Shaping a Minibinder Against the Epoxide Hydrolase EphG

The target was EphG, an epoxide hydrolase from Actinomycetes.

Target sequence, which may cover only one domain: MADQISAAVQSPTGTVESFLGALQDQDFQIAENSLAQSLVYQNVGLPTIYGRNRAMKLFRSMEGRMGFEVKIHRIAADGASVLTERTDALTVGPLRLQFWVCGVFEVHDGRITLWRDYFDFFDMFKATVRGLVGVVVPSVRAKL

The starting design was a minibinder of 83 residues: HDDDDDGDDEKQDKEDDEFVKKYIYTPAFIFITFNYIHFLTIASALIASGLISDSLKSLLRKLMPLADIIFLIAAEIYIKNVN

A model of the two together, with the target as the first chain:
Amino acid sequence: MADQISAAVQSPTGTVESFLGALQDQDFQIAENSLAQSLVYQNVGLPTIYGRNRAMKLFRSMEGRMGFEVKIHRIAADGASVLTERTDALTVGPLRLQFWVCGVFEVHDGRITLWRDYFDFFDMFKATVRGLVGVVVPSVRAKL
Amino acid sequence: HDDDDDGDDEKQDKEDDEFVKKYIYTPAFIFITFNYIHFLTIASALIASGLISDSLKSLLRKLMPLADIIFLIAAEIYIKNVN
């Protein structure tokens, strides 16, 4: 009802910020409503996920098992394309993996049609080492 | 989302479940294995080197079997969820 009316108004950057916030809050209804049915979801280096339903199945599978946190350092749009510089964190119990991400989104008709994230392999290695040490030495855990 | 075509929906849902499991667990296991191998290699080299204190050698020797246990648990989780 009110969500349908509100969704028609957001800017491309607003749509991306709302979507990432919804994933962090595990508001999967809001997250799903931000995505186009035709979504292409890419983590560079991994297989491409085609379609909103498969992507949402992945995101919903994390509920109760894994947390997601995001801090957006920079966000800018050029037409339908939105670029973000972020720090993301994945948490599983005491394990916290925090790493740099640059992401590209495309937003059409108020819905995300592309989400592609780029990661650095060495940064991921350092994040893994820090995460593992942080399991036994909590003061070492990264913070956003 | 109740579709009446049970056969096609059930097959697609199982394929999606298997895809999601592989998408999560395979890269995680590869990274865990990579880190495990490198830890054992570096720790063994440091212990053999004579460049580190006896207390650090003792710590590394205690951490190596812990790393073995963590790797075995990760392998069991991977096999259970991907196979």

The site on the target comprised a loop running from Gly45 to Tyr50, a helical stretch bearing Asn53, Arg54, Lys57 and Leu58, the strand residue Leu97, and a second helical stretch bearing Phe121, Phe122, Met124, Phe125 and Thr128. Every structure and every effect on binding described here came from computation, not from experiment. Each candidate carried one or more swaps in the binder and was compared with the parent, the best design up to that point. The first parent was the starting design, which could not be placed on the target with confidence.

With F31Y, binding to the target would probably have been unchanged. Phe31, in the binder's first helix, had no reliable contacts to compare. In the candidate, Tyr31 lay against the target's Met124 and Thr128 and made hydrogen bonds to Thr128 and the Met124 backbone. Tyrosine adds a hydroxyl to the phenylalanine ring, which makes such bonds possible, but they brought no predicted advantage, and Phe31 stayed.

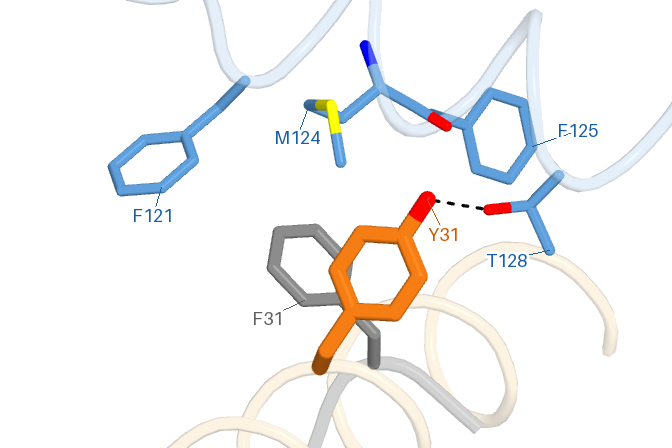
F31Y beside the target's Phe121, Met124, Phe125 and Thr128, with the old side chain in gray, the new one in orange and target residues in blue. Throughout, dashed lines are the polar contacts of just the one model drawn; the description keeps to bonds found in a majority of the models.

When V20F was introduced into the parent, predicted binding weakened. The swap replaced a compact, branched side chain in the first helix with a large aromatic ring. Neither design had a dependable placement on the target, so contacts could not explain the loss. Val20 was retained.

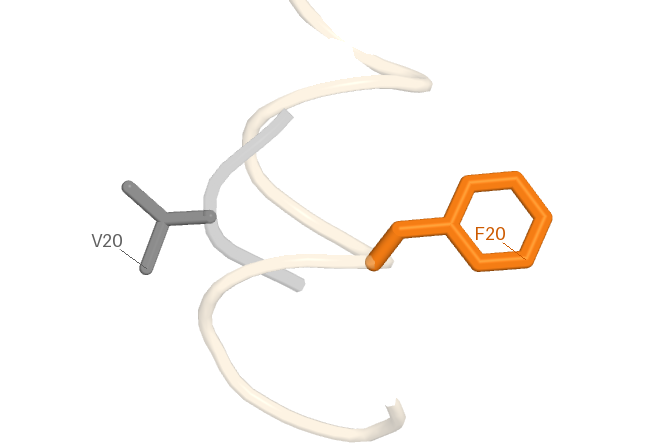
V20F, with the old binder laid onto the new pose and no target residue near enough to draw.

The Y23M candidate was predicted to come out ahead of the parent. Where Tyr23 had lacked a settled position on the target, Met23 of the first helix rested against Ile49 in the target's loop. Methionine is nonpolar and flexible, and it may have fitted the branched isoleucine more easily than a rigid ring could. This candidate became the parent.

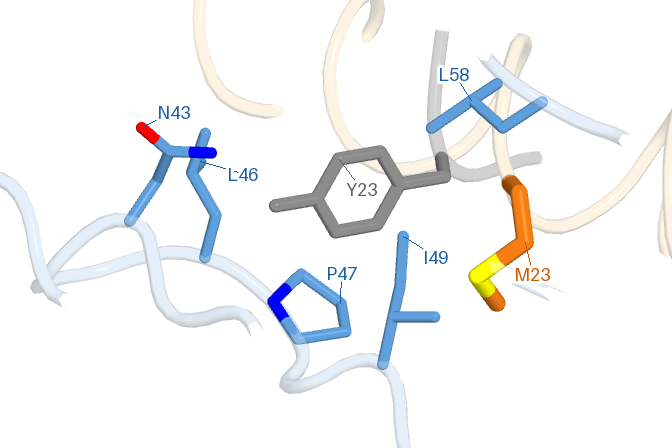
Y23M with the target's Asn43, Leu46, Pro47, Ile49 and Leu58.

With F19W/F39Q, binding would probably have been severely compromised. In the parent's first helix, Phe19 lay against the target's Arg54, while Phe39 only grazed the target's Phe125. The candidate no longer had a reliable placement. Tryptophan may have been too bulky beside Arg54, or polar glutamine a poor neighbor for Phe125, but the two effects could not be separated. Both swaps were discarded.

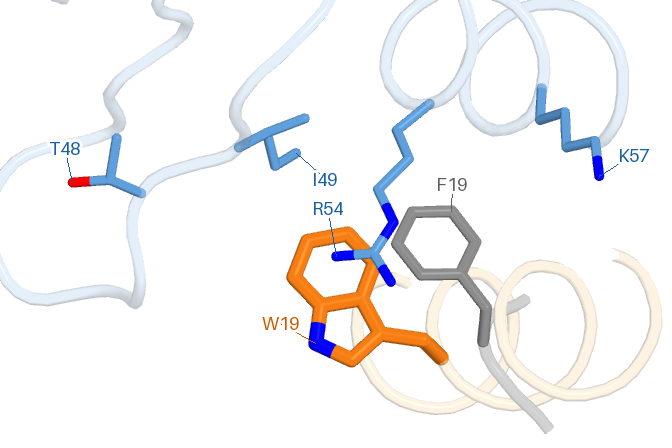
F19W with the target's Thr48, Ile49, Arg54 and Lys57.

When F19Y/H38W was introduced, predicted binding improved. Tyr19 kept the contact that Phe19 had made with the target's Arg54, added one with Ile49, and hydrogen-bonded to the backbone of Thr48 and Tyr50. A loop often leaves backbone groups free to accept or donate such bonds, which a tyrosine hydroxyl can exploit. Farther along the same binder helix, Trp38 met the target's Phe122 and Phe125 as His38 had, but with a broader, less polar ring.

The binder's Asp16 and Val20 also came to rest against the target's Arg54, and its Ile24 against Leu58. Either swap, or both, could have produced the gain, and both were carried into the new parent.

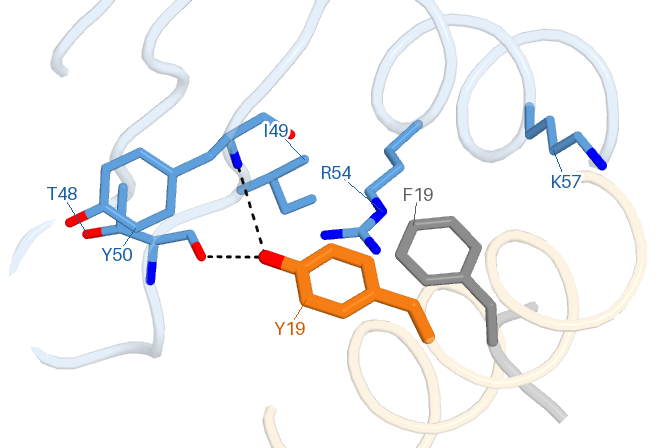
F19Y with the target's Thr48, Ile49, Tyr50, Arg54 and Lys57.

The N35Y candidate was expected to finish level with the parent. Asn35, in the first helix, lay against the target's Phe125 and Thr128 and hydrogen-bonded to Thr128. Tyr35 preserved these interactions and also reached Met124, touching it and bonding to its backbone. However, the binder's Phe31 shifted from the target's Thr128 to Leu46, Phe119 and Phe121, and the binder's Phe39 and Ile42 lost touch with Phe125. The larger side chain apparently traded some contacts for others, and Asn35 stayed.

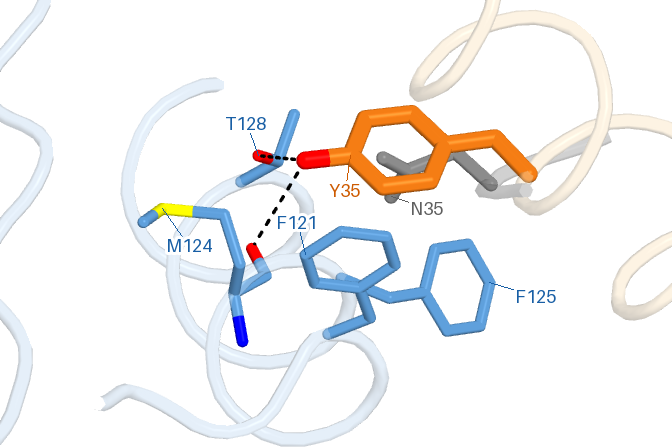
N35Y with the target's Phe121, Met124, Phe125 and Thr128.

With D16R, binding would probably have been much weaker. Asp16 of the first helix sat against the target's Arg54 and Lys57 and formed a salt bridge with Arg54. With arginine in its place, the binder could not be positioned confidently. The likely cause was charge reversal, which removed an attraction and set a positive side chain against a positive patch. Asp16 was kept.

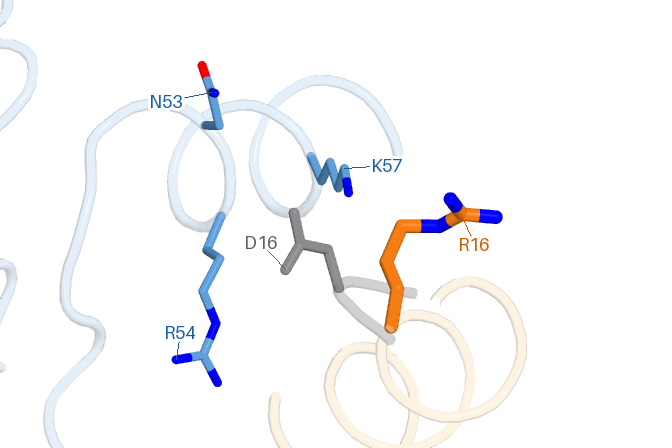
D16R with the target's Asn53, Arg54 and Lys57.

When N35G was introduced, predicted binding fell sharply. Glycine had no side chain to replace the contacts of Asn35 with the target's Phe125 and Thr128, and the placement of the whole binder became uncertain. Glycine also tends to destabilize helices. Since tyrosine had been tolerated here, the position seemed to need a side chain able to pack and hydrogen-bond, though not necessarily asparagine. The swap was dropped.

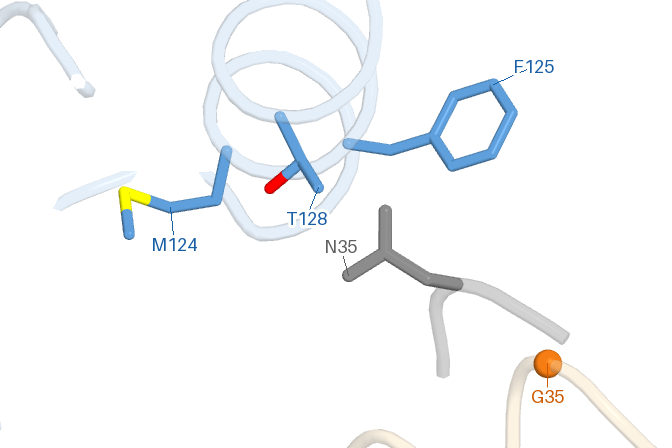
N35G with the target's Met124, Phe125 and Thr128.

The F39L candidate was predicted to rank alongside the parent. The binder's Leu39 touched the target's Phe125, just as Phe39 had. An aliphatic side chain apparently served as well as an aromatic one, suggesting that this was a simple hydrophobic contact. The parent was unchanged.

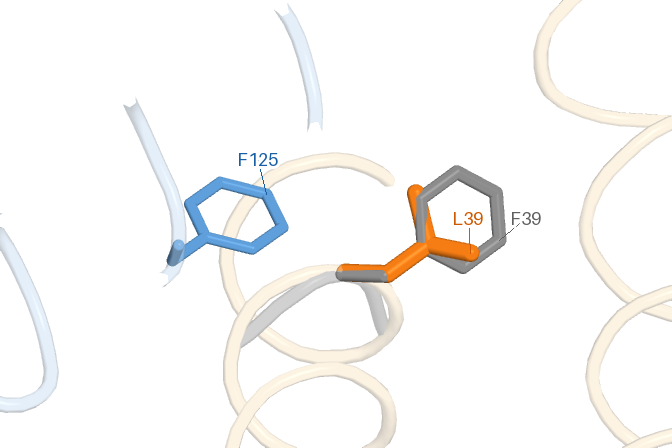
F39L with the target's Phe125.

With Y19K/I42V, binding would probably have suffered greatly. In the parent, Tyr19 bonded to the backbone of the target's loop and lay against Ile49 and Arg54, while Ile42, on the same binder helix, touched the target's Phe122 and Phe125. The candidate had no trustworthy placement. Lysine removed the ring and hydroxyl and brought a positive charge near Arg54, whereas valine shortened a nonpolar side chain. The former was the more drastic chemical change, but neither was tried alone, and neither was kept.

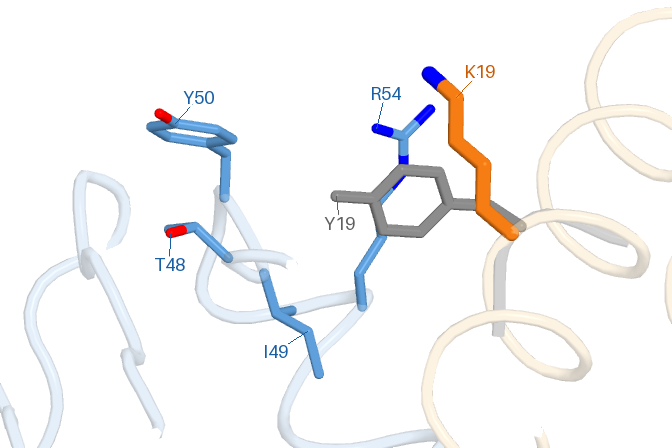
Y19K, with the variant laid onto the earlier design's pose, beside the target's Thr48, Ile49, Tyr50 and Arg54.

When D13E/D17N was introduced, predicted binding was essentially unchanged. Both aspartates, early in the first helix, had formed salt bridges with the target's Lys57. Glu13 preserved its bridge but lost the backbone hydrogen bond that Asp13 had made to that lysine, and neutral Asn17 offered a hydrogen bond in place of a bridge. With acidic residues still at binder positions 13 and 16, the target's positive charge probably remained well matched. The parent kept its aspartates.

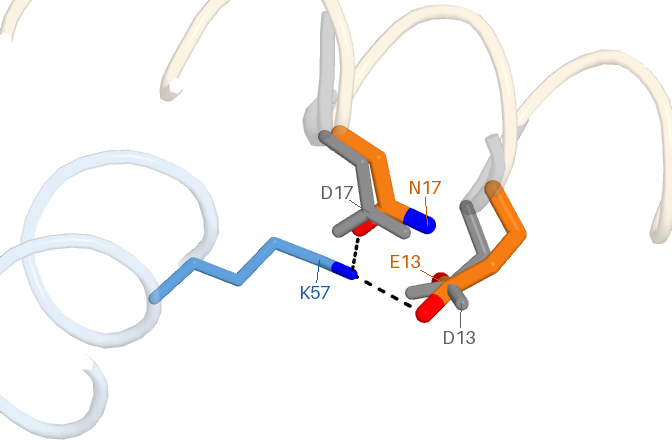
D13E and D17N with the target's Lys57.

The P27S candidate was predicted to come out far ahead of the parent. The binder's Ser27 touched the target's Leu46, as Pro27 had, while the backbone hydrogen bond from the binder's Asp13 to Lys57 and the contact of its Ile42 with Phe125 both disappeared. The contacts therefore did not explain the gain. A plausible reason lay within the binder: proline lacks the backbone amide hydrogen that a helix uses for bonding, and removing it may have let the first helix lie more regularly along the site. This candidate became the parent.

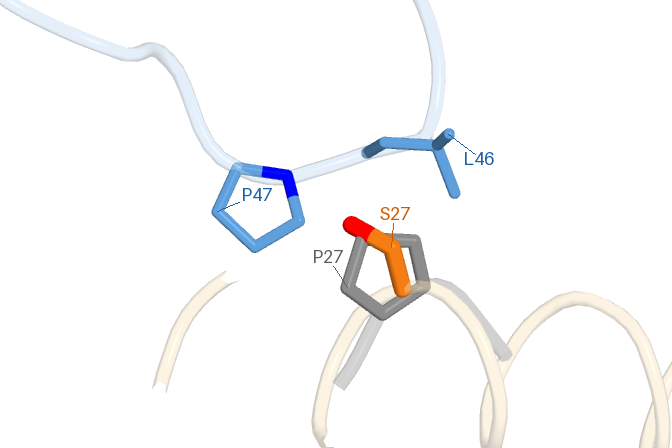
P27S with the target's Leu46 and Pro47.

With F34N/W38Y, binding would probably have been unaffected. Asn34 of the first helix still touched the target's Phe121, despite being smaller and more polar than Phe34. Tyr38 kept the contacts of Trp38 with the target's Phe122 and Phe125 and added Phe121, and the binder's Ile42 regained Phe125. The aromatic patch seemed to accept the combination, although one swap might have offset the other. Neither was adopted.

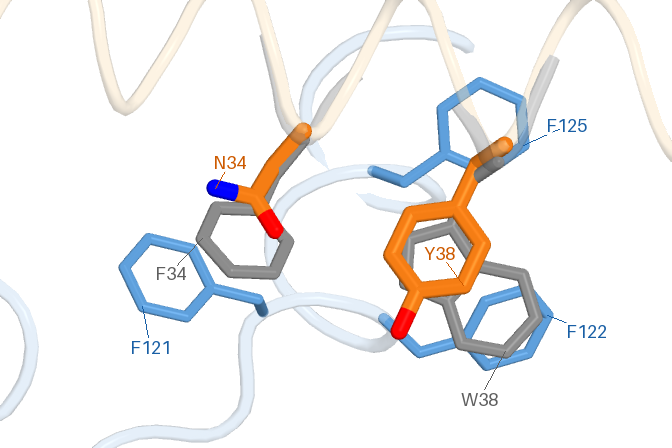
W38Y and F34N with the target's Phe121, Phe122 and Phe125.

When V20D was introduced, predicted binding weakened. The binder's Val20 had nestled against the target's Arg54, Lys57 and Leu58. Asp20 formed salt bridges with both basic residues, but kept close packing only with Arg54. Meanwhile the binder's Asp13 lost its bridge to Lys57, and its Asp16 no longer packed against Arg54 or Lys57. The new acid may have competed with its neighbors while giving up a useful nonpolar contact. Together with V20F, this suggested a preference for a compact hydrophobic residue, and Val20 stayed.

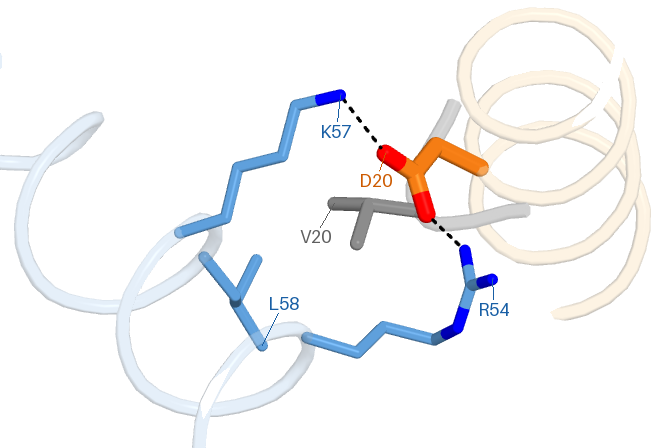
V20D with the target's Arg54, Lys57 and Leu58.

The W38Y candidate was expected to finish even with the parent. As before, the binder's Tyr38 touched the target's Phe121 as well as Phe122 and Phe125, and its Ile42 returned to Phe125. Either large aromatic residue thus appeared to suit this patch, which also implied that F34N had cost little in the earlier pair. Trp38 remained.

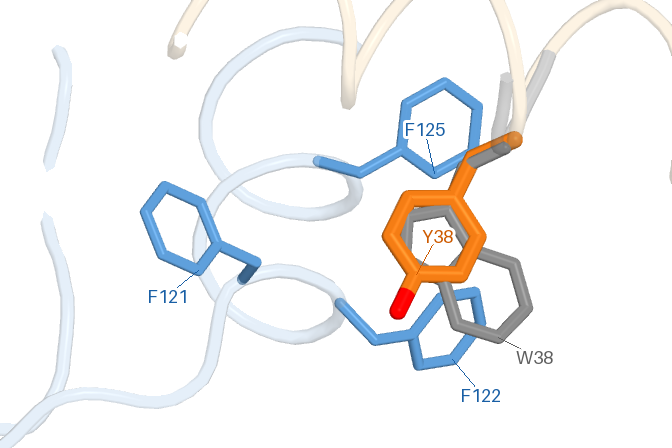
W38Y with the target's Phe121, Phe122 and Phe125.

With I79A, binding would probably have stayed about the same. This position lay in the binder's second helix, and neither isoleucine nor alanine made a consistent contact with the target. Shortening the side chain presumably left the interface undisturbed. The parent was retained.

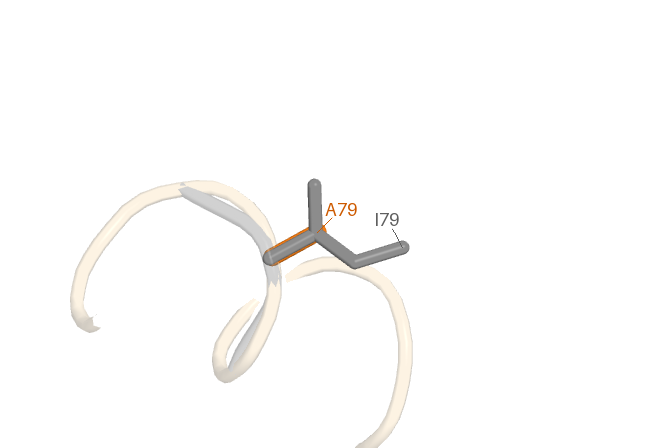
I79A, with no target residue near enough to draw.

When F34N/K80A was introduced, predicted binding changed little. The binder's Asn34 again touched the target's Phe121 in place of Phe34, while position 80, in the second helix, had no lasting target contact as either lysine or alanine. This supported the inference that the ring at position 34 was dispensable. Neither swap was carried forward.

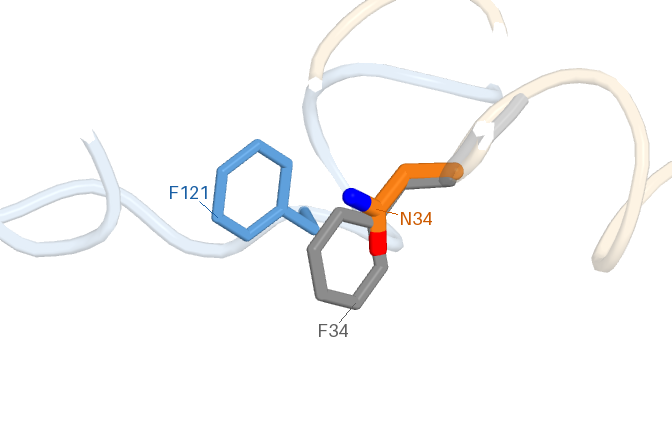
F34N with the target's Phe121.

The best design overall was the P27S candidate, which carried F19Y/Y23M/P27S/H38W relative to the start. Its predicted binding was far better than that of the starting design, and its interface was modelled with confidence.

Final sequence: HDDDDDGDDEKQDKEDDEYVKKMIYTSAFIFITFNYIWFLTIASALIASGLISDSLKSLLRKLMPLADIIFLIAAEIYIKNVN

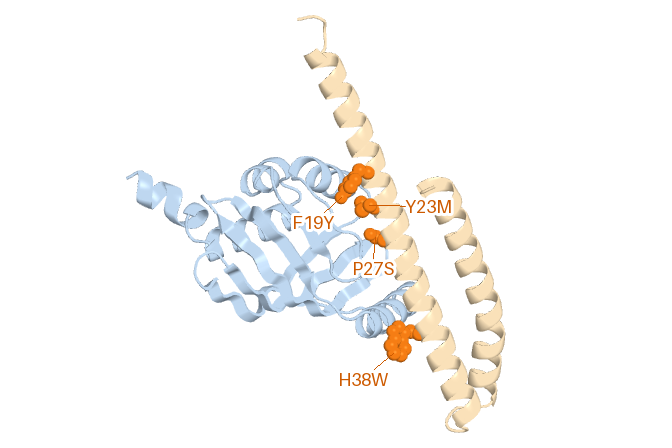
The whole final complex, with the target in pale blue, the binder in pale orange and the side chains that differ from the start as orange spheres.

The predictions favored a binder that met this target with one long helix, matching its chemistry to each part of the site. Facing the target's Arg54 and Lys57, they favored acidic residues, notably Asp16, with more latitude at positions 13 and 17. Position 20 did best as a compact nonpolar residue reaching the target's Leu58, alongside the binder's Ile24. Against the target's loop, the favored design used Tyr19 for packing and backbone hydrogen bonds, flexible Met23 against Pro47 and Ile49, and serine in place of proline at position 27, with Thr26 and Ile30 adding contacts.

At the target's phenylalanine-rich helix, the predictions favored a side chain at position 35 that could pack and hydrogen-bond to Thr128. They accepted either tryptophan or tyrosine at 38 and either phenylalanine or leucine at 39, with the binder's Phe31 and Ile42 completing the nonpolar surface, while position 34 tolerated asparagine. They argued against a positive charge at 16, a bulky ring or an acid at 20, proline at 27 and glycine at 35, and against the pairs F19W/F39Q and Y19K/I42V. Extra hydrogen bonds or salt bridges did not in themselves improve predicted binding, particularly when they displaced contacts already in place.